Designing a minibinder against a DUF167 protein from Pirellulaceae

The starting design is a helical minibinder of 88 residues that rests its first and fourth helices against the target, a DUF167 domain-containing protein from Pirellulaceae.

Target sequence: MIEVAVHAKPGASKNVVGGTHDGRLQVRVTAPADKGKANAAIRKVLGKALSIPPSSIELISGATSRQKRFAIDADAQTADRIQNELQRLMTSG

Starting design: SYLMKEVDKVLDELSKEIEKKGKVEKEEWESKFKKILEIVERNKPEARREVEEALAEYGELLQRAKDVEEMGDILMNLADRLEKILSQ

Predicted starting complex, target first:
């Protein structure tokens, strides 16, 4: 299991996963902070960026905050790939 | 910015209480909003009026929020609004 700390920015001009804000992976989504749309959109774009289904990504804290933590359930080989991709995404900003 | 990091810490305290309790009372967010105003007054007093206006607007929204999900939406939008004000 991998935990990833995210800084979320709803209502952005486009969907972007990458860069770091205060030690957290930056995730921008066009979906507004309205009726849970932002949280759902964050799971979708993060899943797409990591090439995993959104159903394997669970919000574990920060439902009401831009500072969020997600858990990703994956086997050892997939976990290594995800860790490498997270590293690349965090340095891409 | 360091200023916005301090503001985010206060907003996160409120978020944690909402997530833990499933609700928040007016006294609780007003206390946190007062802390935010103190931080802004100390560090960027020229922004105080705009921050105070935003906090009043978003406090009204919180008072009418129907559930935790709506409260969370309001807090995330408030954080974005404050960041825009404080980055000027």
């Amino acid at each position: 299991m991998i935990e990833v700390a995210v800084h979320a920015k709803p209502g952005a001009s486009k969907n972007v996963v990458g860069g770091t804000h205060d030690g957290r992976l930056q995730v921008r989504v066009t979906a507004p902070a309205d009726k849970g749309k932002a949280n759902a959109a964050i799971r979708k774009v993060l899943g797409k960026a990591l090439s995993i289904p959104p159903s394997s990504i669970e919000l574990i804290s920060g439902a009401t905050s831009r500072q969020k933590r997600f858990a990703i359930d994956a086997d050892a080989q997939t976990a290594d790939r995800i860790q490498n991709e997270l590293q690349r995404l965090m340095t891409s900003g | 910015s360091y200023l916005m990091k301090e503001v985010d810490k206060v907003l996160d305290e409120l978020s944690k209480e909402i997530e833990k309790k499933g609700k928040v009372e007016k006294e609780e967010w007003e206390s946190k909003f007062k802390k935010i105003l103190e931080i802004v007054e100390r560090n960027k007093p020229e922004a105080r009026r705009e921050v105070e206006e935003a906090l009043a607007e978003y406090g009204e929204l919180l008072q009418r929020a129907k559930d935790v999900e709506e409260m969370g939406d309001i807090l995330m939008n408030l954080a974005d609004r404050l960041e825009k004000i404080l980055s000027q």

All structures and binding outcomes here are computed, not measured. Residues belong to the binder unless marked as the target's.

Along helix 1, K5 forms a salt bridge with target D22 and D8 with target R66. D12 hydrogen-bonds to target S65 and Q67, S15 to target T64, and E19 to the backbone of target G62, A63 and T64. On helix 4, E69, D73 and N77 hydrogen-bond to the backbone of the target loop from A33 to G36. M76 and A79 lie against target R66, while D80 pairs with target K9 and E83 with target R66. Each step mutates the best design so far and is compared with it.

Does D12T+D80I raise predicted binding? It doesn't; it lowers it. T12 keeps the hydrogen bond to target Q67 but loses the one to target S65, and I80 trades a salt bridge with target K9 for nonpolar contact with target P10. Both mutations remove a carboxylate that has a partner, so either could be responsible.

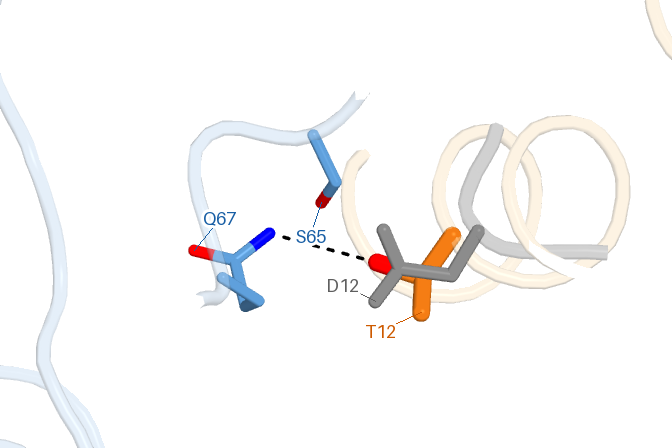
D12T beside target S65 and Q67, with the old side chain in gray, the new one in orange and target residues in blue. Each close-up shows one of several predicted models, with close polar atoms joined by dashes; the discussion ignores those that don't recur across predictions.

Is S15W+N77M expected to increase affinity? No; a large decrease is expected. S15 and N77 hydrogen-bond to target T64 and A33, respectively, but their replacements cannot be placed reliably. Tryptophan may be too bulky for a site so close to the target backbone, though there are no dependable new contacts to confirm this.

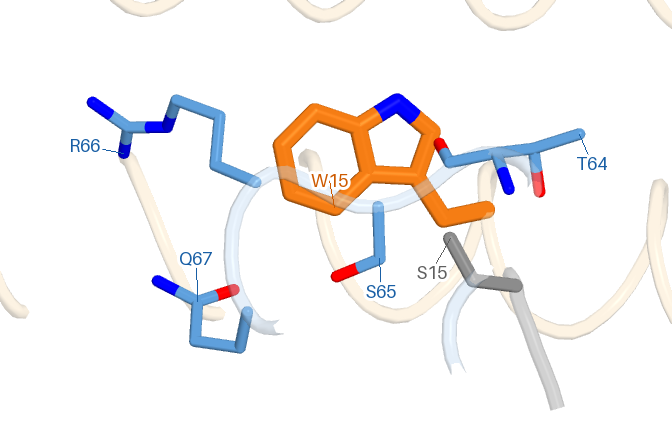
S15W with target T64, S65, R66 and Q67.

Should we expect M4R to boost binding? No, expect a steep decline. M4, on helix 1, only grazes target R66, and the mutant's arrangement on the target is uncertain. A new positive charge might repel that arginine or compete for the binder acids around it, but the contacts do not settle the matter.

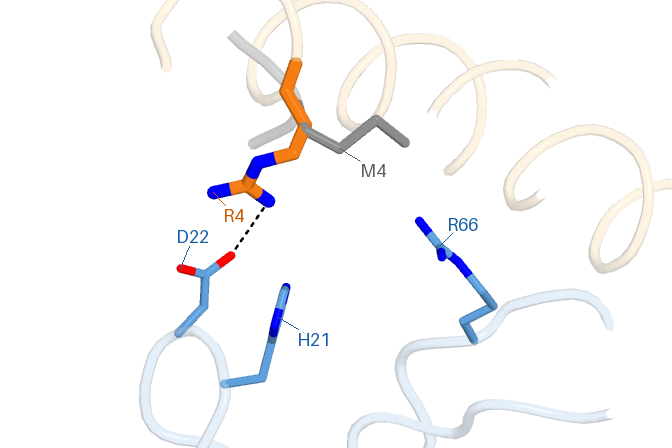
M4R with target H21, D22 and R66.

Does the D8E+M71L variant lose or gain affinity? It is predicted to gain, and it becomes the best design so far. E8 keeps the salt bridge with target R66 and, being a methylene longer, also touches and hydrogen-bonds to target Q67. Position 71 has no lasting target contact before or after. Extra reach is a plausible explanation, although this step cannot separate the mutations.

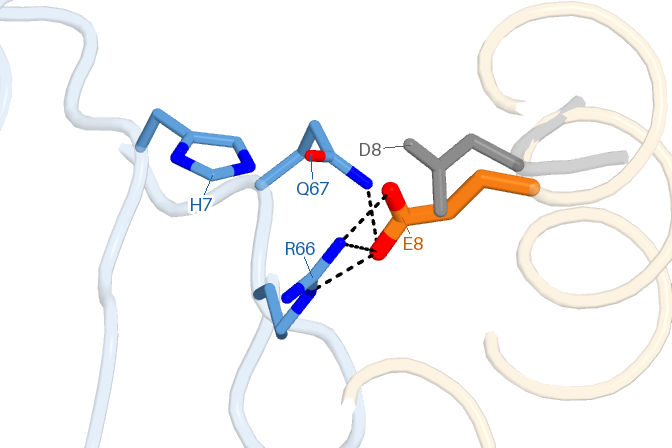
D8E with target H7, R66 and Q67.

Does K5R+L75V raise binding? No, predicted binding falls. R5 retains the salt bridge with target D22 but loses the lysine's close packing against it, while residue 75 only brushes target T64 in either form. Elsewhere, M76 gains contact with target T64, but hydrogen bonds from E8 to target Q67 and from E19 to target G62 disappear. Even conservative swaps may shift how the helices sit.

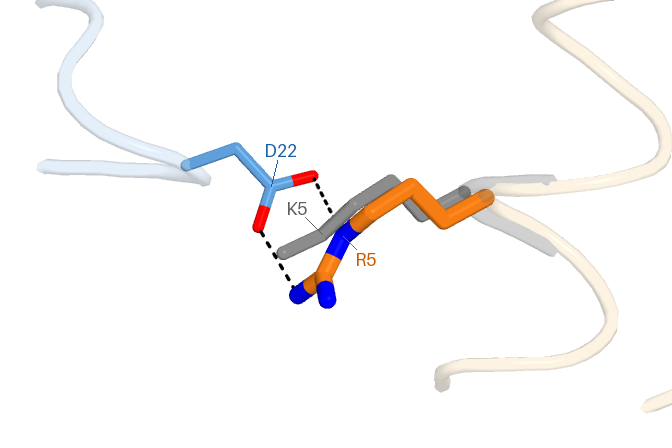
K5R with target D22.

Is L61E+N77F expected to increase affinity? Yes, an increase is expected, and both mutations are carried forward. L61, on helix 3, has no regular partner on the target, whereas E61 forms a salt bridge with target K35. F77 gives up the asparagine's hydrogen bond to target A33 and lays its ring against target P10, G11 and A31, a surface suited to a flat, nonpolar group. E70 and D73 gain contacts with target K35 and G36, respectively, although E8 lets go of target Q67. The benefit could come from the charge pair, the ring or both.

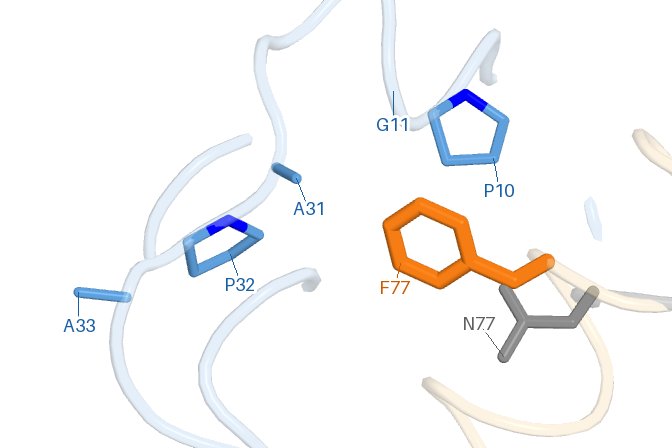
N77F with target P10, G11, A31, P32 and A33.

Should we expect a boost from E8I+E19D? No, expect binding to drop sharply. I8 cannot form the salt bridge with target R66, and the shorter D19 still hydrogen-bonds to target A63 and T64 but no longer to target G62. The K5 bridge to target D22, the D12 bond to target Q67 and a D80 bridge to target R66 also go, suggesting that the disturbance spreads beyond the mutated sites.

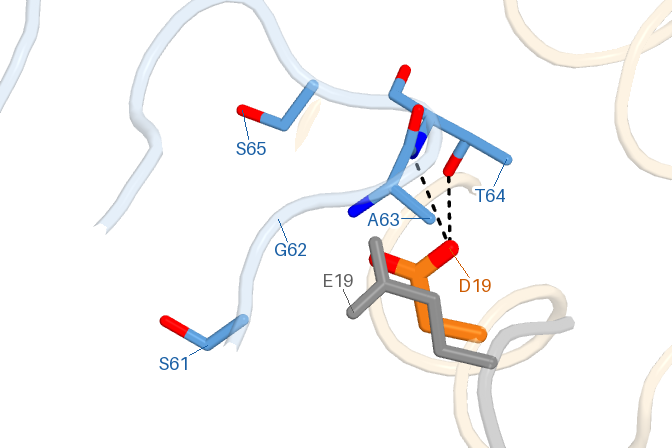
E19D with the target stretch from S61 to S65.

Does I18T+M76Y lose or gain affinity relative to the best design so far? It loses a great deal of predicted affinity. Residue 18 stays at the fringe of target T64. M76 lies against target S65, R66 and K68; Y76 leaves target S65 and reaches target A8, P10 and A38. Meanwhile F77 slips from target G11 and A31 toward target P32. The rigid tyrosine may displace its neighbor, or T18 may weaken the binder's own packing.

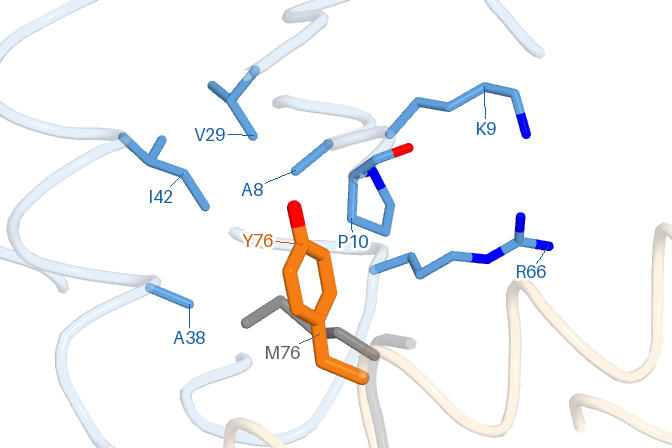
M76Y with target residues including A8, P10, A38 and R66.

Does K5L+D12L raise predicted binding? It doesn't; it lowers it. L5 loses the salt bridge with target D22, and L12 loses the hydrogen bonds to target S65 and Q67. Neither leucine makes much contact in return, probably because these polar target residues offer little to a hydrocarbon side chain.

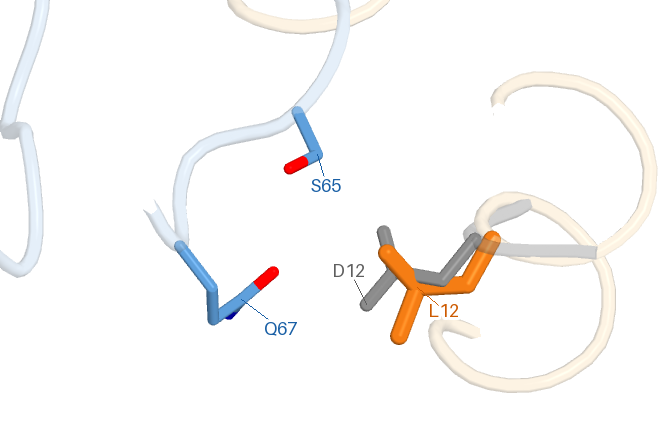
D12L with target S65 and Q67.

Is I74A expected to increase affinity? Yes, the prediction improves, and A74 joins the best design so far. Neither isoleucine nor alanine at this helix 4 position keeps in contact with the target. The only new feature is that R64 comes near target K35, a meeting of like charges, so the contacts do not explain the gain. A smaller side chain might let the helix settle differently.

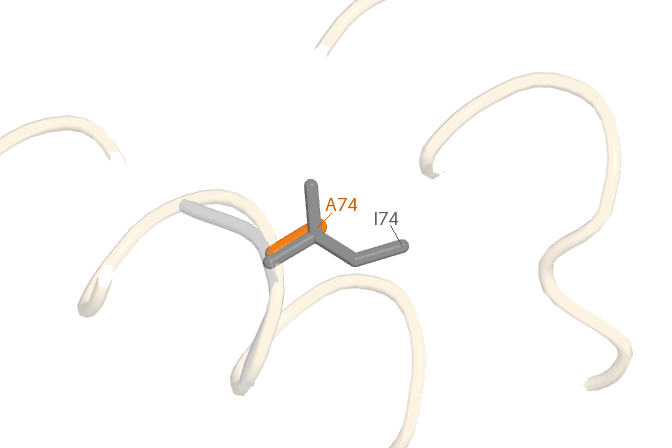
I74A, with no target residue near enough to be drawn.

Should we expect E25D+F77H to boost binding? No, expect a large decline. Loop residue 25 has no persistent target contact in either form. F77 rests on target P10 and A31, whereas H77 merely skims target A33 and D34. The E61 bridge to target K35 and an E69 hydrogen bond to target N39 are lost too. The smaller, more polar ring is the likelier cause, though E25D is not ruled out.

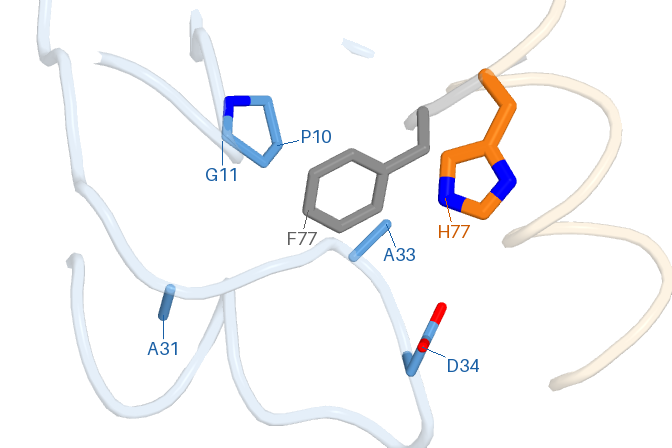
F77H with target P10, G11, A31, A33 and D34.

Does the D12Y variant lose or gain affinity? It is predicted to lose. The aspartate hydrogen-bonds to target S65 and Q67, while the tyrosine makes only glancing contact with target S65, and E19 loses its bond to target G62. This single mutation supports what the threonine and leucine variants suggest: position 12 seems to need a compact hydrogen-bond acceptor.

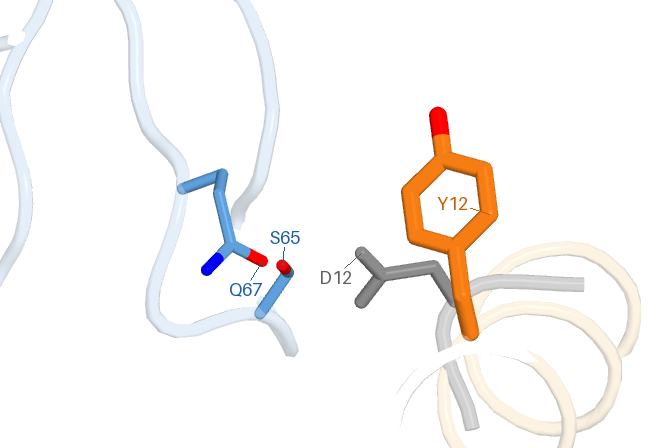
D12Y with target S65 and Q67.

Does D73H+F77L raise binding? No, modelled binding weakens. In the best design so far, D73 hydrogen-bonds to the backbone of target G36, K37 and A38, at the start of a helix, where exposed amide groups typically welcome a carboxylate. H73 touches target P32, K35 and A38 but makes none of those bonds. L77 keeps target P10 and loses target A31. Either loss could account for the result.

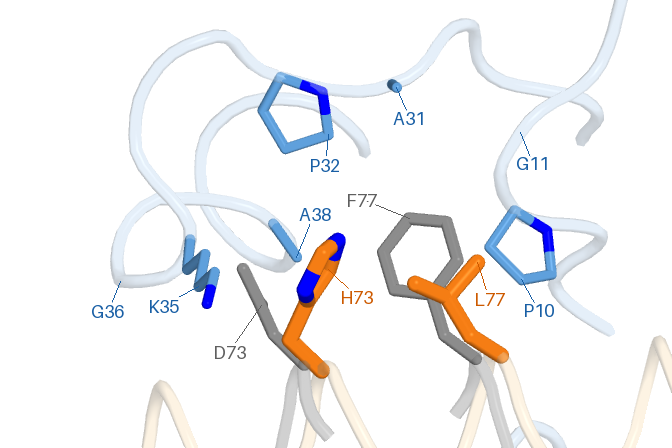
D73H+F77L with target residues including P10, A31, K35, G36 and A38.

Is E83T expected to increase affinity? No; a large decrease is expected. The salt bridge with target R66 becomes a hydrogen bond from a short, neutral side chain. D12 also loses target Q67, and K84 comes close to the like-charged target K9. Since only one residue changes, the charge and reach of E83 appear to matter greatly.

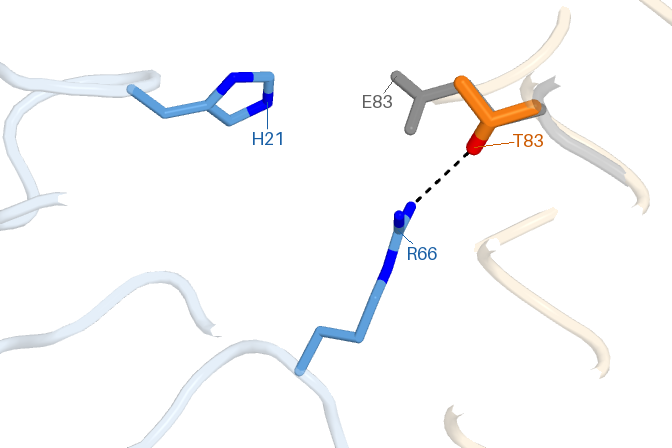
E83T with target H21 and R66.

Should we expect E8D to boost binding? No, expect a decline. D8 still pairs with target R66, but D80 loses its own bridge to that arginine and L75 leaves target T64. This reversal isolates one half of D8E+M71L and favors glutamate in the present background, perhaps because its length lets target R66 sit where the other acids can share it.

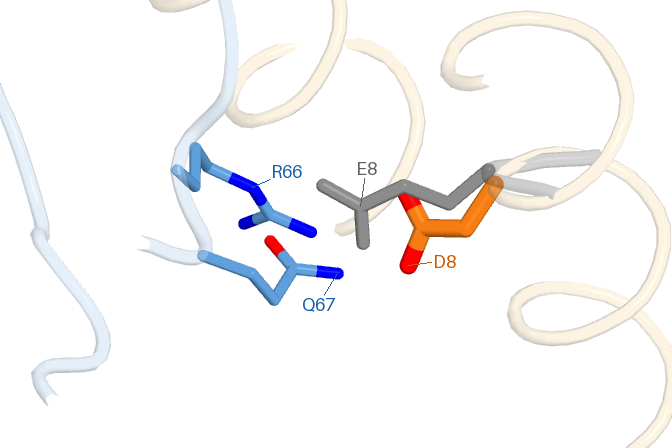
E8D with target R66 and Q67.

Does L75S lose or gain affinity? It loses predicted affinity. Both leucine and serine touch target T64, so the local contact explains little. Farther away, E61 loses its bridge to target K35 and E69 its bond to target N39. Leucine may help hold helices 3 and 4 in position in a way that a small polar residue cannot.

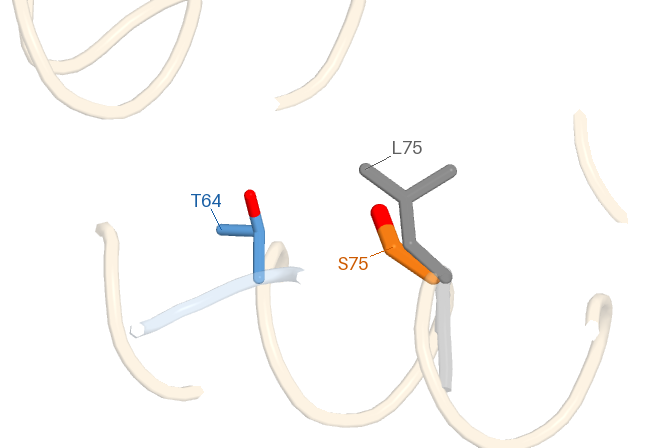
L75S with target T64.

Does S15E+E70D raise predicted binding? It doesn't; it lowers it greatly. E15 lies against target T64 and S65 without the serine's hydrogen bonds, and nearby D12 loses its bonds to target S65 and Q67. The shorter D70 hardly reaches target K35, on which E70 rests. As with S15W, a larger residue at 15 may crowd the target loop, though neither mutation is tested alone.

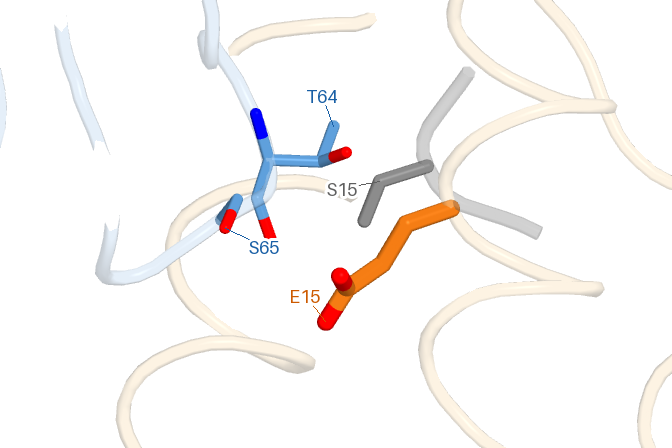
S15E with target T64 and S65.

The best design overall carries D8E+L61E+M71L+I74A+N77F. It is predicted to bind far better than the starting design, and its interface is modelled with confidence.

Final sequence: SYLMKEVEKVLDELSKEIEKKGKVEKEEWESKFKKILEIVERNKPEARREVEEALAEYGEELQRAKDVEELGDALMFLADRLEKILSQ

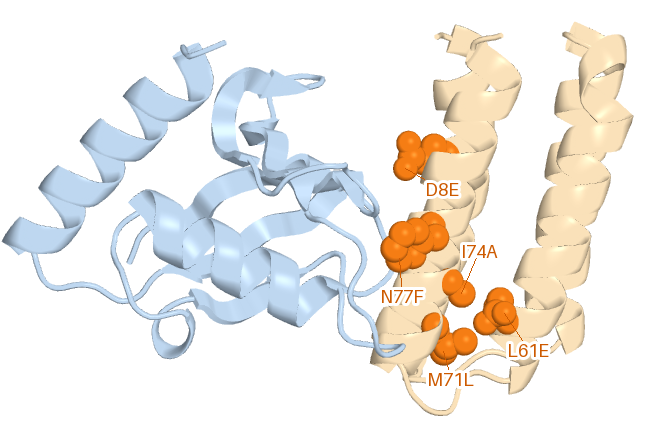
The final complex, with the target in pale blue, the binder in pale orange and side chains that differ from the start as orange spheres.

For this target, the predictions favor a largely acidic binding face. Target R66 is best surrounded by E8, D80 and E83, with single mutations supporting glutamate at both 8 and 83. D80 also pairs with target K9, E61 with target K35 and K5 with target D22. The target stretch from G62 to Q67 is matched by hydrogen-bonding side chains of particular lengths: aspartate at 12, a small serine at 15 and glutamate at 19. Aspartate at 73 suits the target backbone from G36 to A38.

The favored nonpolar residues are phenylalanine at 77 against target P10 and A31, a flexible methionine at 76, leucine at 75 and, for unclear reasons, alanine at 74. Many of these preferences rest on paired mutations and remain inferences. The predictions argue against neutralizing or shortening the interface acids, putting arginine at 4 near target R66, adding bulk at 15 or 76, and exchanging the ring at 77 for something smaller or more polar.